# Shaping a minibinder for an ArsR family regulator

The target is an ArsR family transcriptional regulator from Actinomycetes, or possibly one domain of it. Its binding site is mostly helical, with a hydrophobic patch bordered by polar side chains and short loops.

Target sequence: MREISHPAVGDLRIVNVFHALSDPARLGIVARLLTEGEIACADFDLPFAKATRAHHFRVLRESGLIRVRWEGKHQYAAVREPDLEARFPGLADVIRQHQAEQT

Starting design, a 67-residue minibinder: MTEAERREMERHIRLLLRLALRQARTDKAAAREMFEYSREKVRSAGGDEEFRRRMDELVDEYEERIR

Predicted structure:
Amino acid sequence: MREISHPAVGDLRIVNVFHALSDPARLGIVARLLTEGEIACADFDLPFAKATRAHHFRVLRESGLIRVRWEGKHQYAAVREPDLEARFPGLADVIRQHQAEQT
Amino acid sequence: MTEAERREMERHIRLLLRLALRQARTDKAAAREMFEYSREKVRSAGGDEEFRRRMDELVDEYEERIR
């Protein structure tokens, strides 16, 4: 199983998180993960080619917003909520409030 | 750009600005970087000059709140 690299909590930068969230598709992915918890990456019903989808997950992972792990042949994603709260207090709450206003 | 696309872009810009305001409570320098990123996002967006001007004004309004 390949090891998946994630930035250390101390290396998280707000501008990288901001860039990752500046795309509506990535925002939607994060918002769903905040609502439902850990989800298999394949279970996202995204209207994009596989390469574009992989890019979005890579940007999210490299920003520190999500953690990805292998389980068998499948990758599972979850928001790194405790780490984000430690480094950027209230950030997940803003995202939740924004998405609640969309429904 | 359609009206629906303009509304969605504006909604997204407002998210970015809310995030910047939250960060300004603890790190105004980071918040200023986030406001500048939002301006760049507006500059690269589609739409006409009027839409971009309104979005720039919106960014300015939010940034003034951290003074």

All structures here are models, and every effect on binding comes from computation rather than experiment. Each step alters the current lead, initially the starting design, and is compared with it. Substituted residues always belong to the binder.

## The face of helix 1

What follows from glutamine in place of Arg11, which hydrogen-bonds to target Gln102?

Prediction: The design ranks level with the current lead, which stays. Glutamine keeps the hydrogen bond, so the positive charge seems dispensable.

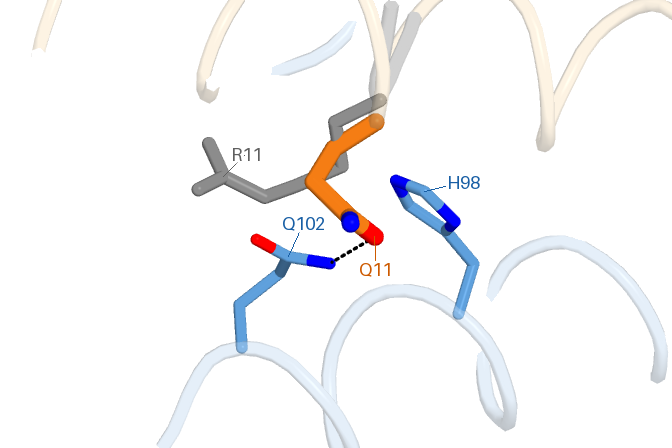
Glutamine in place of Arg11 near target His98 and Gln102, with the old side chain gray, the new one orange and target residues blue. Throughout, dashed lines are the polar contacts of just the one model drawn; the text goes by what most predictions agree on, which may be fewer bonds.

What about tryptophan in place of both His12 and Leu19, with histidine in place of Arg18? His12 hydrogen-bonds to the backbone of target Leu21 and Ser22, Arg18 forms a salt bridge with Glu101, and Leu19 touches Phe18 and Val94.

Prediction: The ranking hardly moves, and the trio is dropped. The binder shifts, Trp12 bonds to the target's Phe18 backbone, and Trp19 reaches Ile14, Phe88 and Leu91. These gains may offset the lost salt bridge.

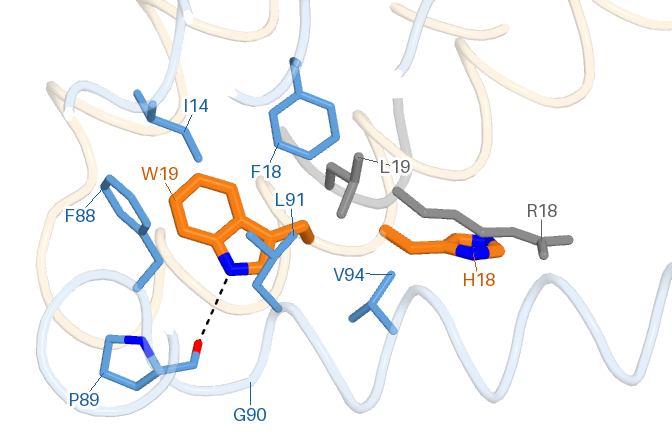
Tryptophan in place of Leu19 and histidine in place of Arg18, with target Ile14, Phe18, Phe88 and Val94.

How does isoleucine fare in place of Leu15, which rests against target Leu27 and His98?

Prediction: It underperforms in silico. Ile15 keeps both partners and adds Val94, so its contacts do not explain the drop. Branching next to the backbone may suit this helical position poorly.

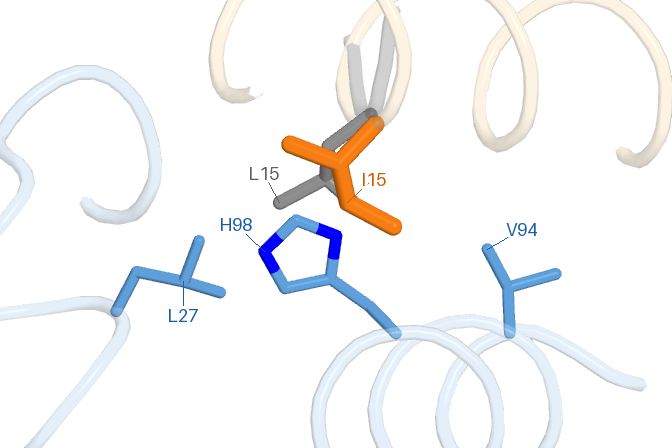
Isoleucine in place of Leu15, with target Leu27, Val94 and His98.

And tyrosine alone in place of His12, which lies along target Leu21 to Pro24 and touches Leu27?

Prediction: The two designs score alike, so histidine stays. Tyr12 touches Leu21 and Ser22 and bonds to the Phe18 backbone, apparently a fair exchange for the old bonds.

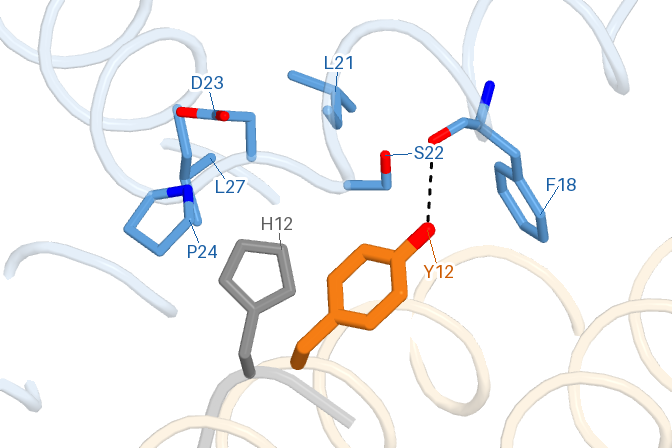
Tyrosine in place of His12, with target Phe18, Leu21, Ser22 and Pro24.

What does isoleucine do in place of Leu16, a neighbor of target Phe18 and Ser22?

Prediction: The variant scores below the current lead. Ile16 keeps only Phe18, and binder His12 loses its bond to Leu21, suggesting that the altered shape unsettles nearby contacts.

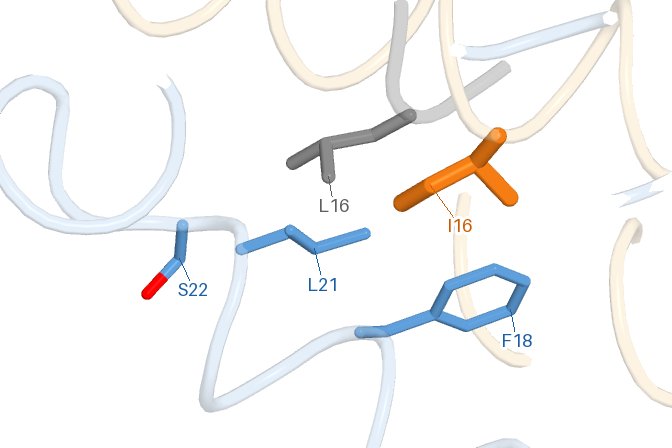
Isoleucine in place of Leu16, with target Phe18, Leu21 and Ser22.

How does leucine do in place of Arg11, the hydrogen-bond partner of target Gln102?

Prediction: It ranks worse. Leucine touches Gln102 but cannot bond to it as arginine and glutamine do, so this edge probably favors a polar group.

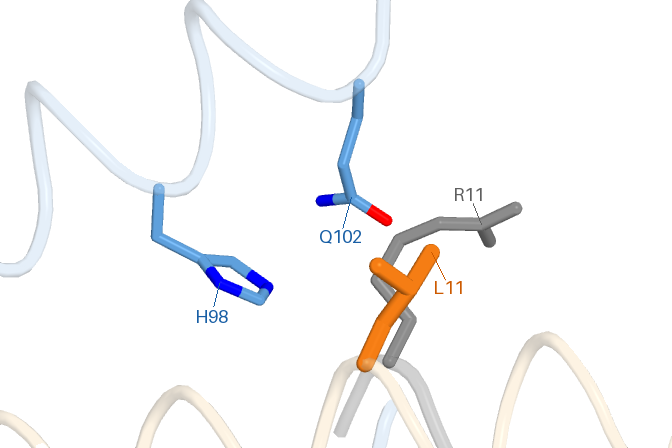
Leucine in place of Arg11, with target His98 and Gln102.

What comes of tyrosine in place of Arg22, which lies over target Gly90 and Val94?

Prediction: No clear difference emerges, and arginine stays. Tyr22 reaches Ile14 and Leu91 and bonds to the backbone of Phe88 and Pro89. Binder Leu19 and Met34 lose hydrophobic contacts, perhaps canceling the gain.

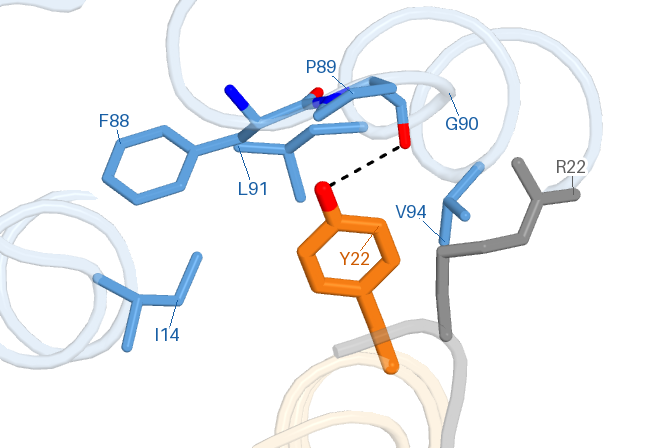
Tyrosine in place of Arg22, with target Ile14, Phe88, Pro89 and Leu91.

## Around the target's Phe18

What happens with leucine in place of Gln23, serine in place of Tyr37 and asparagine in place of Ser38? Gln23 touches target Ile14 and Phe88. On helix 2, Tyr37 covers Phe18 and hydrogen-bonds to His19 and Ser22, while Ser38 grazes Phe18.

Prediction: The combination scores far below the current lead. Leu23 and Asn38 match the old contacts, but Ser37 makes no lasting ones. Uncovering Phe18 may be costly, though no single substitution can be blamed.

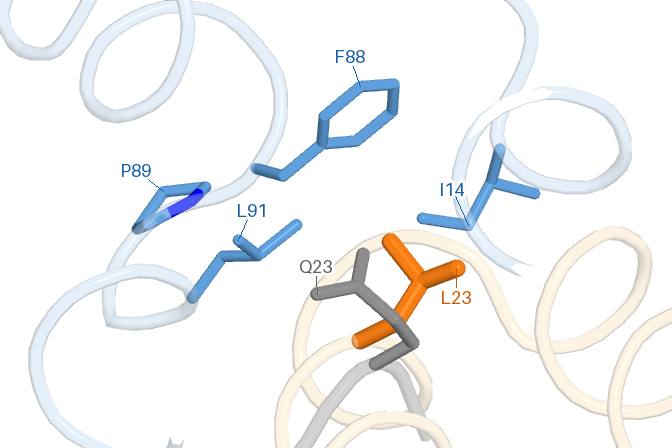
Leucine in place of Gln23, with target Ile14, Phe88, Pro89 and Leu91.

What about aspartate in place of Leu16, beside target Phe18 and Ser22?

Prediction: This ranks worse. Like isoleucine, aspartate keeps Phe18 and loses Ser22. Neither seems to fill the space as leucine does, and a charge against an aromatic ring probably adds a penalty.

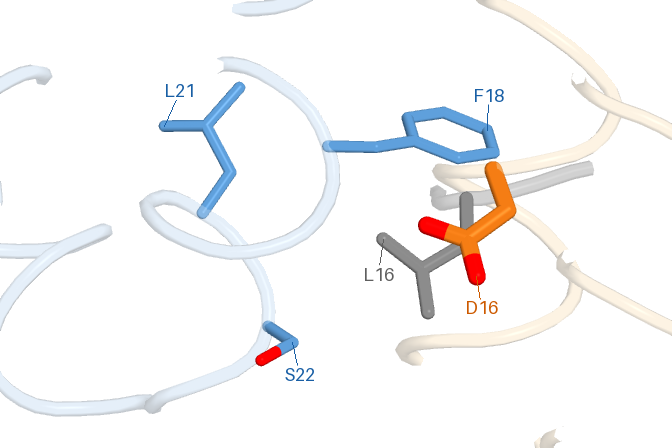
Aspartate in place of Leu16, with target Phe18, Leu21 and Ser22.

How does threonine fare in place of Tyr37, with its contacts to target Phe18, His19 and Ser22?

Prediction: It outperforms the current lead in silico by a wide margin and replaces it. Thr37 touches only Phe18 and gives up the hydrogen bonds, so contacts alone cannot explain the gain. Tyrosine's rigid ring may crowd the site, while threonine still offers a methyl group that serine lacks.

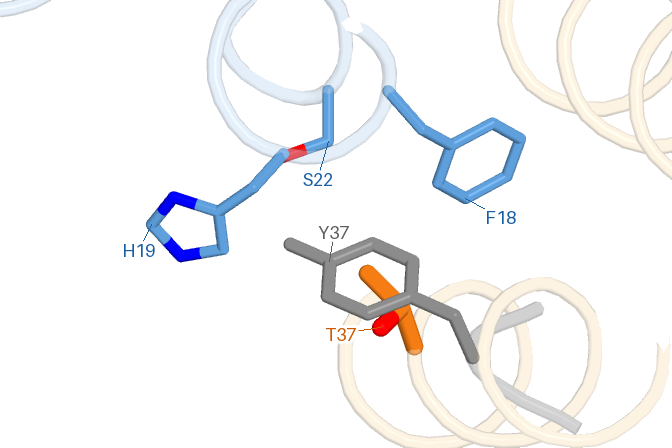
Threonine in place of Tyr37, with target Phe18, His19 and Ser22.

## The target's Pro89 loop and adjoining helix

What results from tyrosine in place of Leu15, histidine in place of Arg22 and leucine in place of Met34? Leu15 touches target Leu27 and His98, Arg22 now bonds to the Pro89 backbone, and Met34 meets Ile14 and Phe18.

Prediction: The set ranks far worse. Tyr15 adds Val94 and Ile95, His22 keeps the bond, and Leu34 trades Ile14 for Val15. Tyrosine may be too bulky here, but its effect is not isolated.

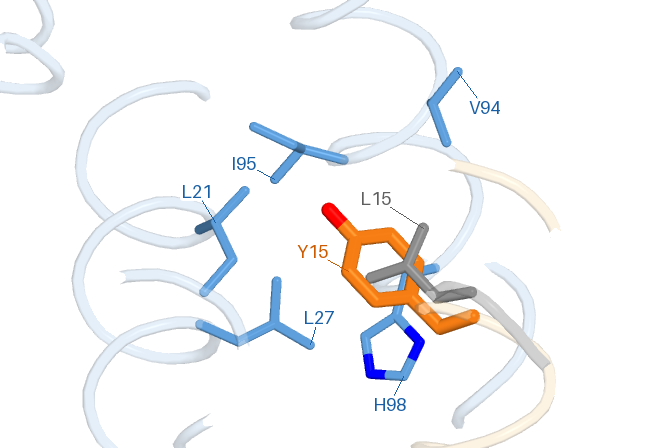
Tyrosine in place of Leu15, with target Leu27, Val94, Ile95 and His98.

What does histidine do by itself in place of Arg22, the partner of target Pro89?

Prediction: It scores on a par with the current lead and is not kept. His22 preserves the backbone bond and touches Gly90 and Val94. The previous loss therefore probably involves position 15, 34 or both.

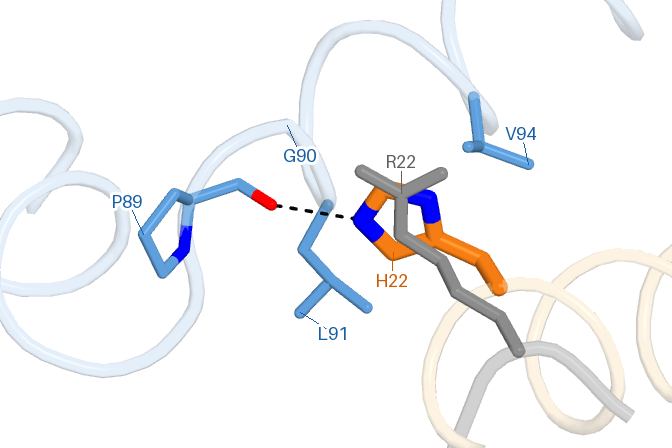
Histidine in place of Arg22, with target Pro89, Gly90 and Val94.

## Helix 2 and the rim of the site

How does methionine compare in place of Thr37, which touches only target Phe18?

Prediction: It scores above the current lead and is carried forward. Met37 reaches His19 as well as Phe18. Its flexible chain plausibly covers more surface than threonine without the crowding of a ring.

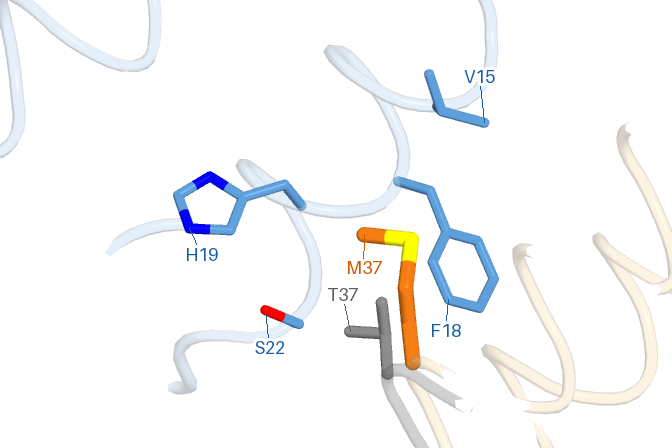
Methionine in place of Thr37, with target Val15, Phe18, His19 and Ser22.

And leucine in place of Lys41, which hydrogen-bonds to the backbone of target Ser22?

Prediction: The design underperforms in silico. Leu41 only brushes Ser22, and the missing hydrogen bond is the likely cost.

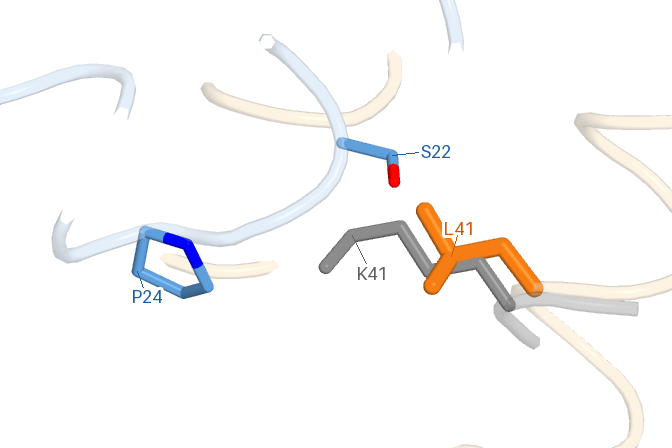
Leucine in place of Lys41, with target Ser22 and Pro24.

What of glutamine in place of Glu33, which leans on target Val15?

Prediction: The ranking is essentially unchanged, and glutamate stays. Gln33 makes the same contact, suggesting that charge matters little here.

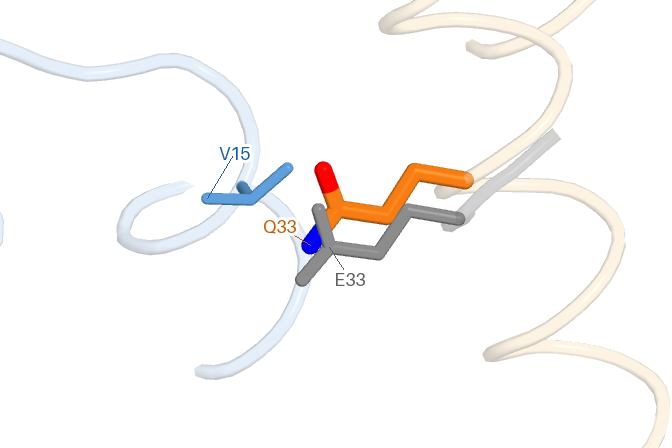
Glutamine in place of Glu33, with target Val15.

What follows from phenylalanine in place of Met9, histidine in place of Arg22 and asparagine in place of Arg67? Only Arg22 steadily contacts the target, at Pro89 and Gly90.

Prediction: The trio ranks better and becomes the current lead. His22 adds Val94, binder Leu15 gains Ile95 but loses Val94, and Arg18 bonds to His98. Phe9 and Asn67 make no lasting target contact, and histidine alone was neutral earlier, so the source of the gain is unclear.

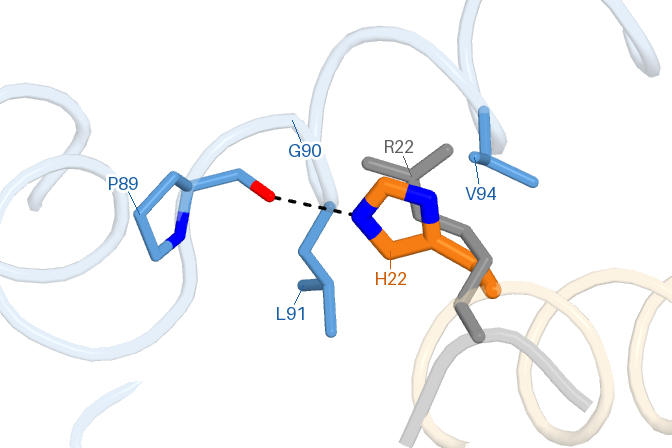
Histidine in place of Arg22, with target Pro89, Gly90 and Val94.

## What this target favors

The best design carries Phe9, His22, Met37 and Asn67. It ranks far better than the start, with a confidently predicted interface.

Final sequence: MTEAERREFERHIRLLLRLALHQARTDKAAAREMFEMSREKVRSAGGDEEFRRRMDELVDEYEERIN

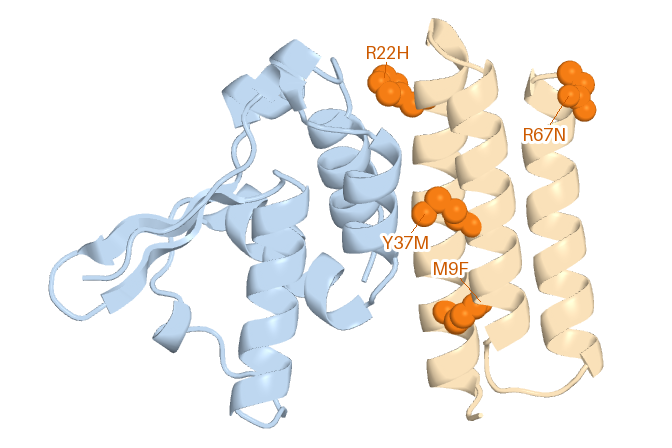
The final complex, with the target pale blue, the binder pale orange and side chains that differ from the start as orange spheres.

The predictions favor a hydrophobic center, with binder Leu16, Leu19, Met34 and Met37 around target Phe18, and Leu15 against Leu27, Ile95 and His98. Position 37 gives the clearest gains: threonine ranks far above tyrosine, and methionine higher still. Positions 15 and 16 prefer leucine, with isoleucine at either and aspartate at 16 best avoided.

At the rim, the predictions favor polar side chains at binder positions 11 and 41, where leucine ranks worse. His12, His22 and Lys41 bond to the target backbone, and Arg18 pairs with target Glu101. Positions 12 and 22 tolerate other side chains that can hydrogen-bond, and 33 accepts glutamate or glutamine. Added bulk or extra contacts alone do not reliably improve predicted binding.